The starting design is a nanobody that sits against the epsilon subunit of the CO dehydrogenase/acetyl-CoA synthase complex from an unclassified Candidatus Bathyarchaeota archaeon. All structures and outcomes here are computed, not measured in a laboratory.

Target: MEGEADPRPDSTTQAHKEEGVTMWRTEPWLKAEVPGTRKARVLEKPGLAASMLKRADRVLMIVGHRVSETLSDRPVSDYVAEIAEALNAHIATTSLAYRSFRERGLTVAWLSPIEAAHRVTDPDWMGLDGKGCYKAVVVMGLPYYMSWLIFSGLKNFAMNVRTVSLDRFYQPHASWSLRNLTTEEWEKFLDELVEKLKA

Starting design: QWQLVESGGGLVQAGGSLRLSCTASGFTLSDYATAWYRQTAGNEREWVAFIIPSDETGYAKSVKGRFTISRDNAKNTVYLQMNSLKPEDTAVYYCATVIYDRAAGYEREYWGQGTPVTVSS

In silico complex, binder last:
């Protein structure tokens, strides 16, 4: 059973003053308490994220069921599809969005997120199309613990692969991650990211 | 208070076996992922194995086929059965999980204190 037995010591759920963010919202590394472990660098700006992703030669997106969540005017899976189109990225998923990705002409495989991650660590795996190993892995739409496990495994066993979390909560074991964002901040980031990728 | 406690480490000859235990208190392990990590001196913690609520498991390549992770829900315990041990398996072994901390407003990692394993040549 989980309850609010301990209120945060000095936290204010700053639902927003916009000028200052609480320690838990703006300092993601302070909330990831893994001793002796390198922590993800924060993607502060969509332009940086776009630039980094465009430089990756081959990108795999590991996509979970939570991409069915609808933001203001469209599901997260639309953002996934647009990012994949802009990067010519491939998709591994067992989400309901699988069919829509195929209908848009994307390269997508029906693979569980954990099996996809396992294949990324296999030096003999030549990708979904047989044309080479992936240089970057993007993760979106998984439960937090699943992404956490996947990034941890890739960090240790796919050291030549740059990993990126584009979910709205900070992932310390990724190479790069967004900071903790509200849904509104996350939507704005994704809108700008797609715009920059297509520019 | 949520805790993970590892046990079962020790000294063993190469080729031997050990079973590590990770017992949780304050929460139900089967609701969350549990992962085993290990650490040698001067190095970062290395992922070893995991089990998730659906009972899906995964292993690092270096241990696949030799180690088995399992869960006993009645004992609120996750096990790591380590067979065919090699000197390079010498490390401190940790179990870990990630749980949403409602009071803090973010996901929080929980780690045990570690249990040392030495595999002699």
């Amino acid at each position: 059973m989980e309850g609010e037995a301990d209120p945060r010591p000095d936290s204010t759920t700053q639902a927003h003053k916009e000028e200052g963010v609480t320690m838990w919202r703006t300092e993601p590394w302070l909330k990831a308490e893994v001793p002796g472990t390198r922590k993800a660098r924060v993607l502060e700006k969509p332009g940086l994220a776009a630039s980094m992703l465009k430089r990756a030669d081959r990108v795999l997106m590991i996509v979970g069921h939570r991409v069915s969540e609808t933001l203001s005017d469209r599901p997260v899976s639309d953002y996934v599809a647009e990012i994949a189109e802009a990067l010519n990225a491939h998709i591994a998923t067992t989400s309901l969005a699988y069919r829509s990705f195929r209908e848009r002409g994307l390269t997508v495989a029906w693979l569980s997120p954990i099996e996809a991650a396992h294949r990324v660590t296999d030096p003999d795996w030549m990708g979904l199309d047989g044309k080479g190993c992936y240089k970057a892995v993007v993760v979106m739409g998984l439960p937090y613990y699943m992404s956490w496990l996947i990034f941890s495994g890739l960090k240790n066993f796919a050291m030549n692969v740059r990993t990126v979390s584009l979910d709205r909560f900070y992932q310390p074991h990724a190479s790069w991650s967004l900071r903790n964002l509200t849904t509104e901040e996350w939507e704005k980031f994704l809108d700008e990211l797609v715009e920059k990728l297509k520019a | 208070q949520w805790q993970l406690v590892e046990s079962g480490g020790g000294l063993v000859q190469a080729g031997g076996s050990l079973r590590l235990s990770c017992t949780a208190s304050g929460f139900t392990l089967s609701d969350y992922a549990t992962a085993w990590y290990r650490q040698t001196a001067g190095n970062e913690r290395e992922w070893v194995a995991f089990i998730i609520p659906s009972d899906e498991t995964g292993y690092a390549k270096s241990v696949k086929g030799r180690f088995t992770i399992s869960r006993d829900n009645a004992k609120n315990t996750v096990y790591l059965q380590m067979n065919s041990l090699k000197p390079e398996d010498t490390a401190v072994y940790y179990c870990a999980t990630v749980i949403y901390d409602r009071a803090a407003g973010y996901e929080r990692e929980y780690w045990g204190q570690g249990t040392p394993v030495t595999v002699s040549s």

Numbering runs sequentially along each chain and follows no antibody scheme. The binder uses its framework as well as its three variable loops, CDR1 to CDR3. CDR1 and CDR2 lie around the target's helical Y145 and L149, while CDR3 reaches target Y144, W148 and H173. In the binder's framework, Y37 hydrogen-bonds to target S152, W47 rests against target N156 and F157, and E44 forms a salt bridge with target R38.

## Variant 1: I52H

The binder's I52, in CDR2, lies against target Y145 and M146. What happens with histidine in its place?

Result: Predicted binding is weaker, and no reliable pose emerges. The polar ring probably suits this hydrophobic patch less well than isoleucine.

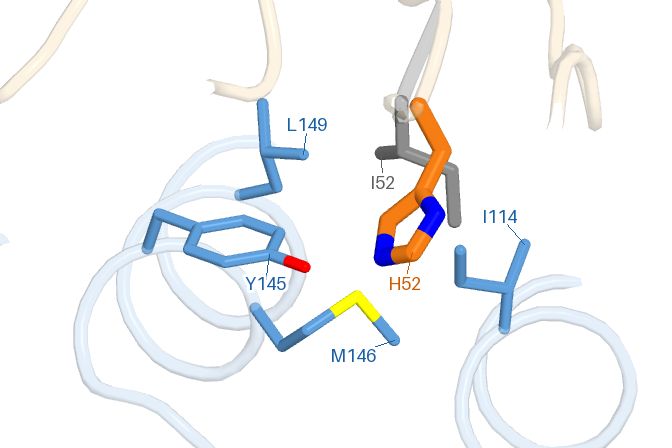
I52H laid onto the earlier pose, with the old side chain gray, the new one orange and target I114, Y145, M146 and L149 blue. These views use one predicted model apiece and draw its polar contacts as dashes; the text counts only contacts that most of the models share.

## Variant 2: F50Q

Nearby in CDR2, binder F50 contacts target I114 and L149. How does glutamine compare?

Result: Computed binding goes down, and the binder's placement becomes uncertain. An amide is likely a poor substitute for a ring that covers nonpolar side chains.

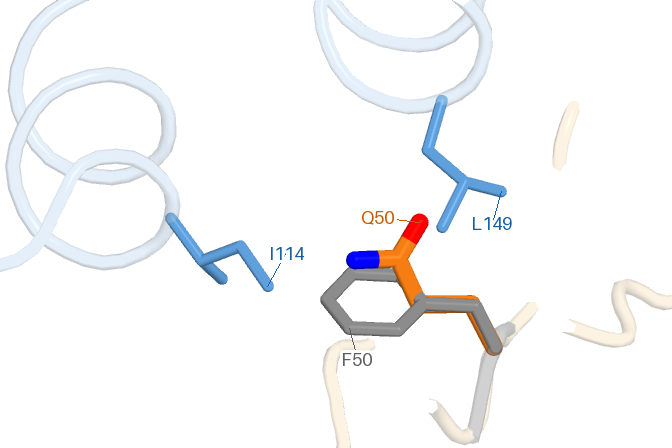
F50Q laid onto the earlier pose, beside target I114 and L149.

## Variant 3: E107V

In the binder's CDR3, E107 rests against target Y144. What does a small, uncharged valine do here?

Result: The change is predicted to weaken binding and yields no dependable pose. Valine may be too short to cover the tyrosine.

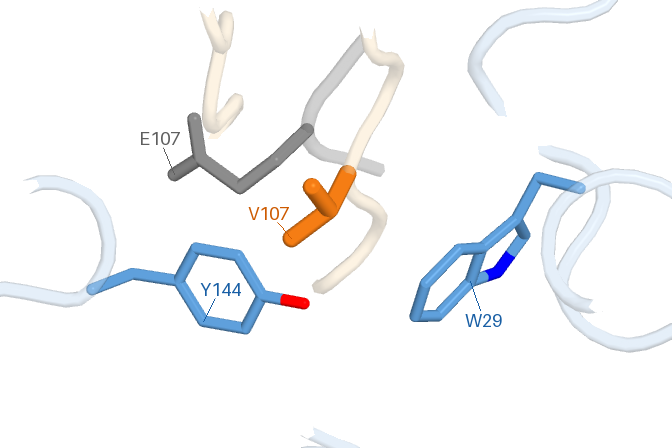
E107V with target W29 and Y144.

## Variant 4: R102G

Binder R102, also in CDR3, has no steady contact with the target. What if glycine removes its side chain?

Result: Predicted binding is weaker, with no clear pose. The contacts do not explain this, though glycine may loosen the loop.

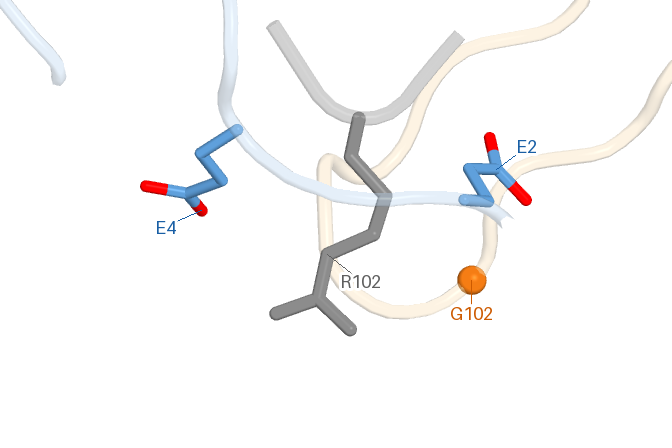
R102G laid onto the earlier pose, near target E2 and E4.

## Variant 5: I52E

The binder still has I52 against target Y145 and M146. How does glutamate fare there?

Result: Computed binding goes down, and the pose is unresolved. As with histidine, a polar group probably fits this nonpolar surface poorly. The starting sequence remains the working design.

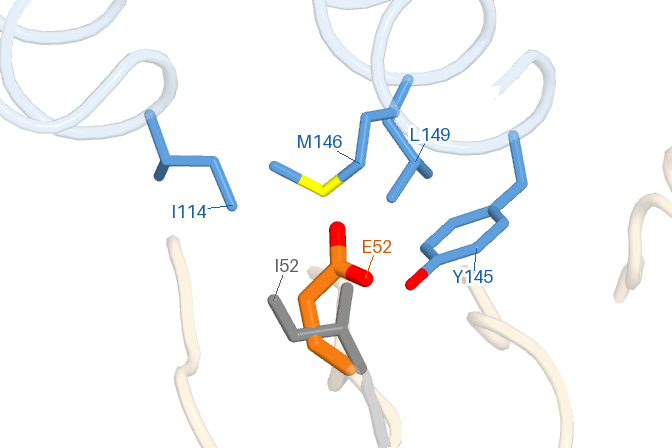
I52E laid onto the earlier pose, among target I114, Y145, M146 and L149.

## Variant 6: D55G

D55, in the binder's CDR2, makes no lasting target contact. What follows when it becomes glycine?

Result: Predicted binding is stronger, and D55G enters the working design. The pose shifts, but G55 has no steady partner either, so direct contact cannot explain the gain. Glycine may let the loop turn more easily.

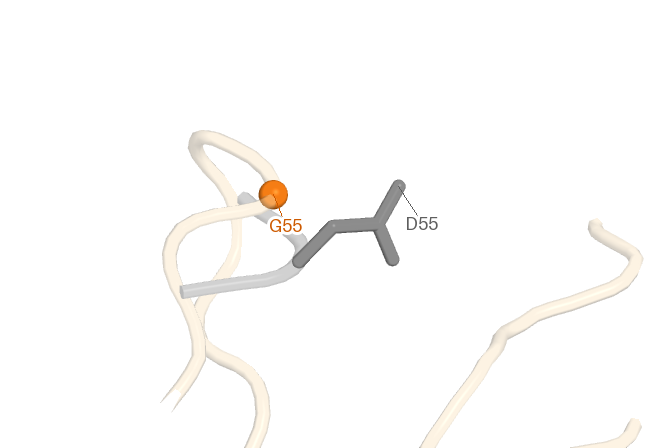
D55G, with no target residue close enough to draw.

## Variant 7: D31N

Binder D31, in CDR1, has no regular partner on the target. Does neutralizing it to asparagine matter?

Result: Computed binding goes down relative to the working design. N31 just grazes target E2 and E4, and the binder shifts, losing its E44 salt bridge to target R38 and its A96 contact with target W148. Those losses probably outweigh so faint a new contact.

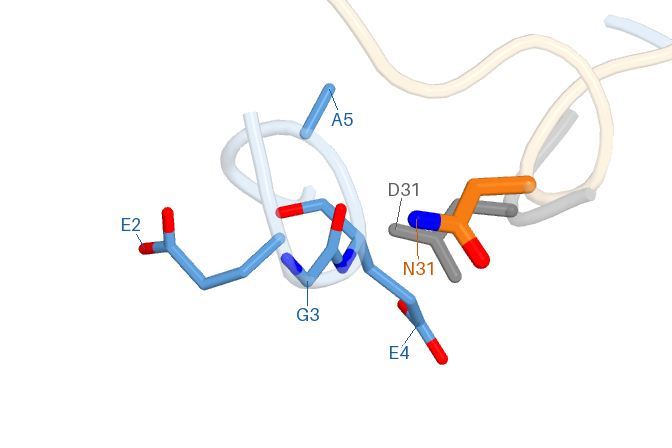
D31N near target E2, G3, E4 and A5.

## Variant 8: Y106W

In the working design, CDR3's Y106 leans on target P28. What does the larger ring system of tryptophan bring?

Result: Predicted binding is far weaker, and the binder cannot be placed reliably. The site may depend on tyrosine's size or its hydroxyl group.

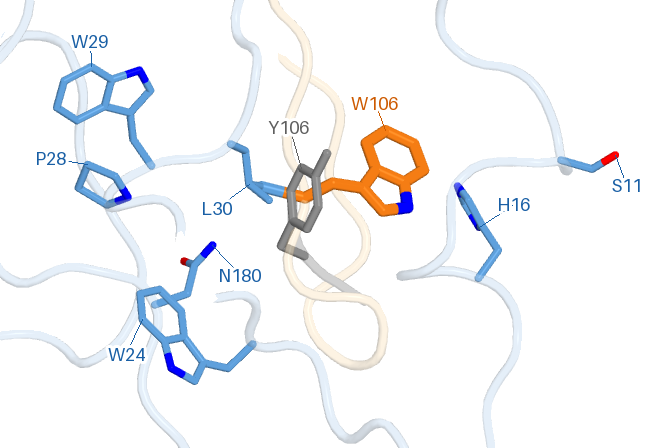
Y106W among target residues including W24, P28, W29 and N180.

## Variant 9: A104V

The binder's A104, in CDR3, only brushes target W24. How does the bulkier valine do?

Result: Valine is predicted to weaken binding, leaving the pose in doubt. Its branched side chain may crowd this part of the loop.

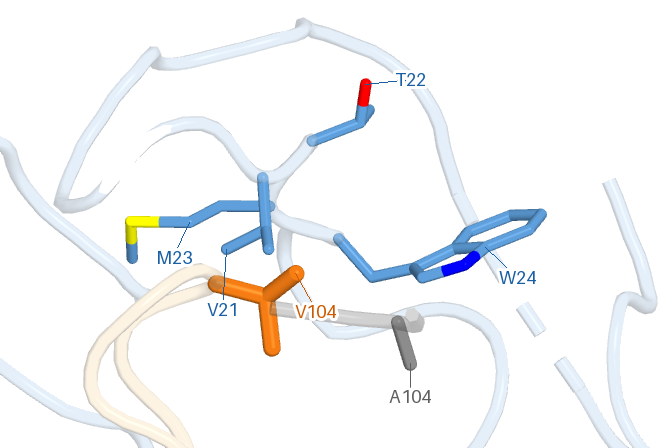
A104V laid onto the earlier pose, beside target V21, T22, M23 and W24.

## Variant 10: G105S

Next along CDR3, binder G105 lightly touches target M23 and F169. What comes of adding serine's small side chain?

Result: Computed binding goes down sharply, with no trustworthy pose. The loop may need a backbone shape or close approach that glycine permits.

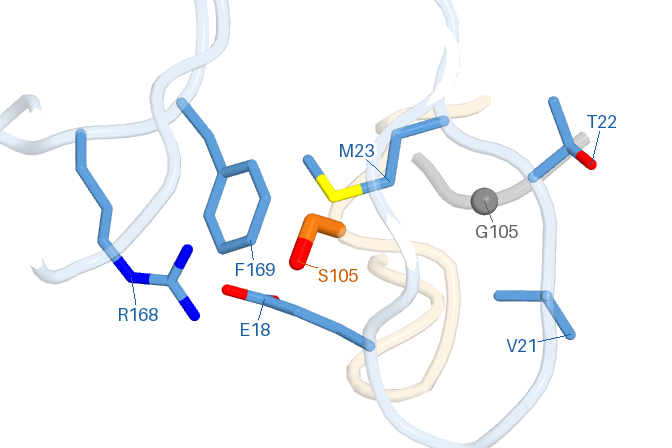
G105S laid onto the earlier pose, near target residues including M23 and F169.

## Variant 11: R108S

Binder R108, in CDR3, forms salt bridges with target D10 and E33. What is the effect of serine?

Result: Predicted binding is much weaker, and no convincing pose remains. Serine is short and neutral, so loss of the charge pairing is the likely cause.

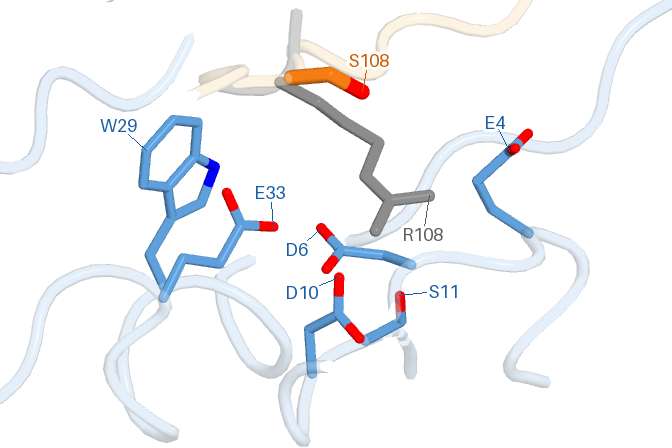
R108S laid onto the earlier pose, near target residues including D10 and E33.

## Variant 12: E109M

The binder's E109, in CDR3, lies against target W29 and W148 and hydrogen-bonds to target W148 and H173. How does methionine, similar in length but nonpolar, compare?

Result: The change is predicted to weaken binding greatly, and the pose becomes unreliable. Methionine probably cannot replace the hydrogen bonds that the carboxylate accepts.

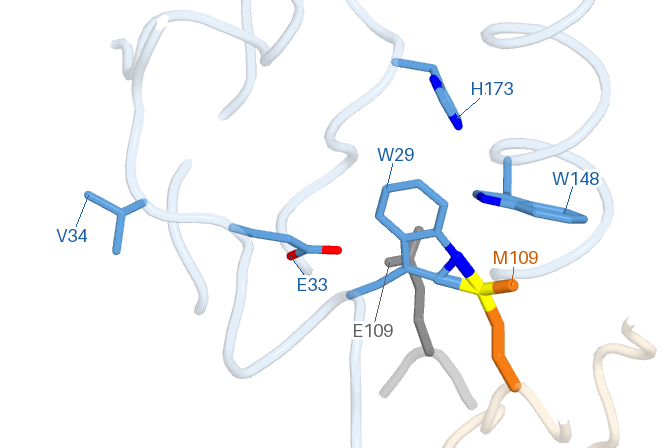
E109M with target W29, E33, V34, W148 and H173.

## Variant 13: D101N

Binder D101 lies in CDR3 without consistently touching the target. What if its acid becomes asparagine's amide?

Result: Computed binding goes down, with the placement uncertain. Target contacts offer no explanation, though the charge might help shape the loop.

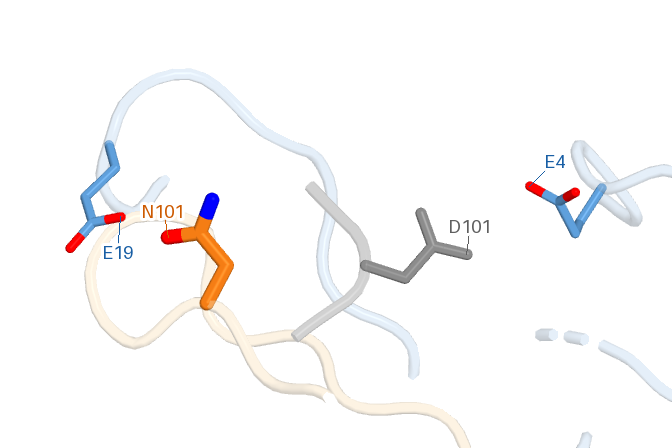
D101N laid onto the earlier pose, near target E4 and E19.

## Variant 14: Y106R

The binder's Y106 still meets target P28. How does a long, positively charged arginine fare in this CDR3 position?

Result: Predicted binding is far weaker, without a settled pose. Together with the tryptophan variant, this suggests that the site favors tyrosine's particular shape and chemistry.

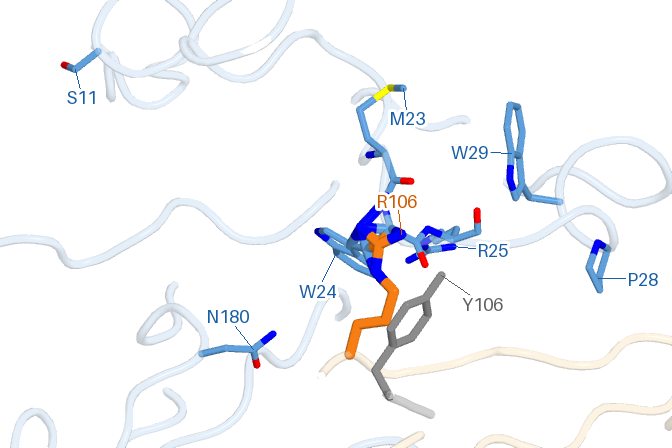
Y106R among target residues including W24, R25, P28 and N180.

## Variant 15: E107Y

With D55G the only change carried so far, binder E107 in CDR3 still rests on target Y144. What happens when it becomes tyrosine?

Result: Predicted binding is far stronger, and E107Y joins the working design. Y107 nestles against target P7, Y144 and F169. As the pose shifts, binder Y100 also reaches target F169 and binder E44 hydrogen-bonds to the backbone of target R38, while binder I52 leaves target M146. The broad ring probably fills this aromatic and proline-lined site in a way that neither glutamate nor valine can.

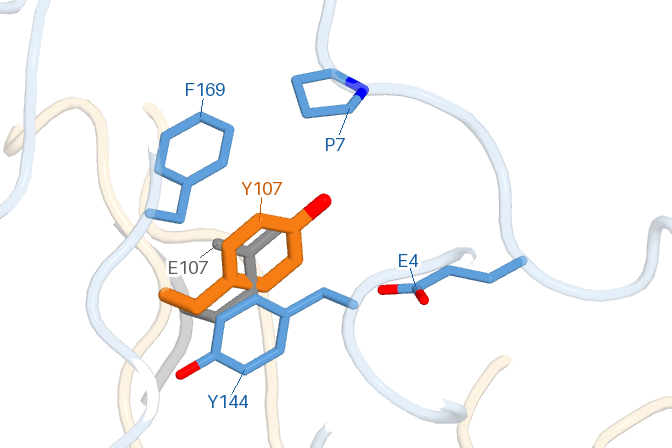
E107Y with target E4, P7, Y144 and F169.

## Variant 16: T97M

At the base of CDR3, binder T97 makes only glancing contact with target W148. What does a longer methionine do?

Result: Computed binding goes down, so threonine stays. The pose shifts, yet M97 still only skims target W148. The contacts leave the loss unexplained, though extra bulk may disturb the loop's base.

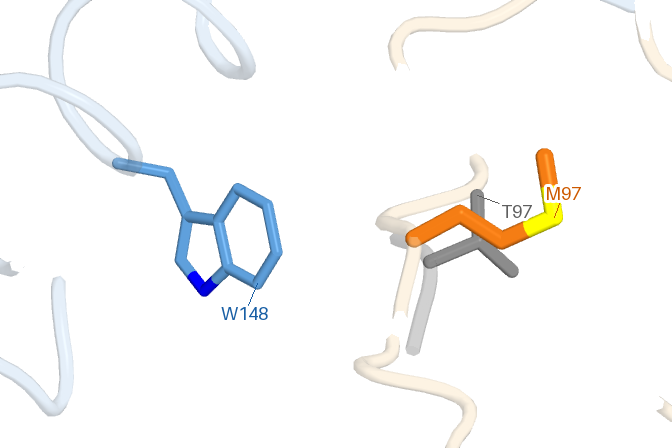
T97M beside target W148.

## What this target wants

The best design overall carries D55G and E107Y. Its predicted binding is far stronger than the starting design's, and its interface is modelled with moderate confidence.

Final design: QWQLVESGGGLVQAGGSLRLSCTASGFTLSDYATAWYRQTAGNEREWVAFIIPSGETGYAKSVKGRFTISRDNAKNTVYLQMNSLKPEDTAVYYCATVIYDRAAGYYREYWGQGTPVTVSS

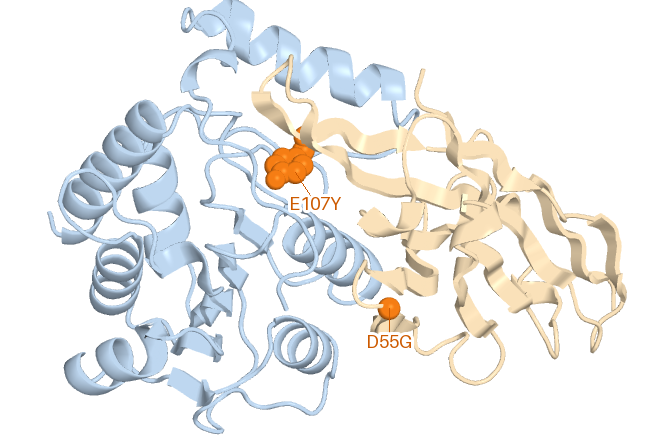
The whole final complex, with the target pale blue, the binder pale orange and the changes D55G and E107Y as orange spheres.

The predictions favor a binder that covers the target's helical Y144, Y145, W148 and L149 with nonpolar and aromatic side chains. In CDR2, that means hydrophobic F50 and I52. In CDR3, it means tyrosine at 107, spanning target P7, Y144 and F169, and tyrosine at 106, which ends up against target R25, F169 and N180. The binder's framework residues Y37, E44 and W47 extend the modelled interface, although no variant tests them.

Particular polar residues are favored too. Binder position 109 suits glutamate, which hydrogen-bonds to target W148 and H173. Arginine is preferred to serine at binder position 108, though its salt bridges are not among the final pose's contacts. Small residues do better at binder positions 55, 97, 104 and 105, perhaps for reasons of loop shape.

The predictions argue against polar replacements at binder positions 50 and 52, valine at 107, tryptophan or arginine at 106, and a nonpolar side chain at 109. They also favor keeping the binder's D31, D101 and R102: a residue with no steady target contact is not necessarily free to change.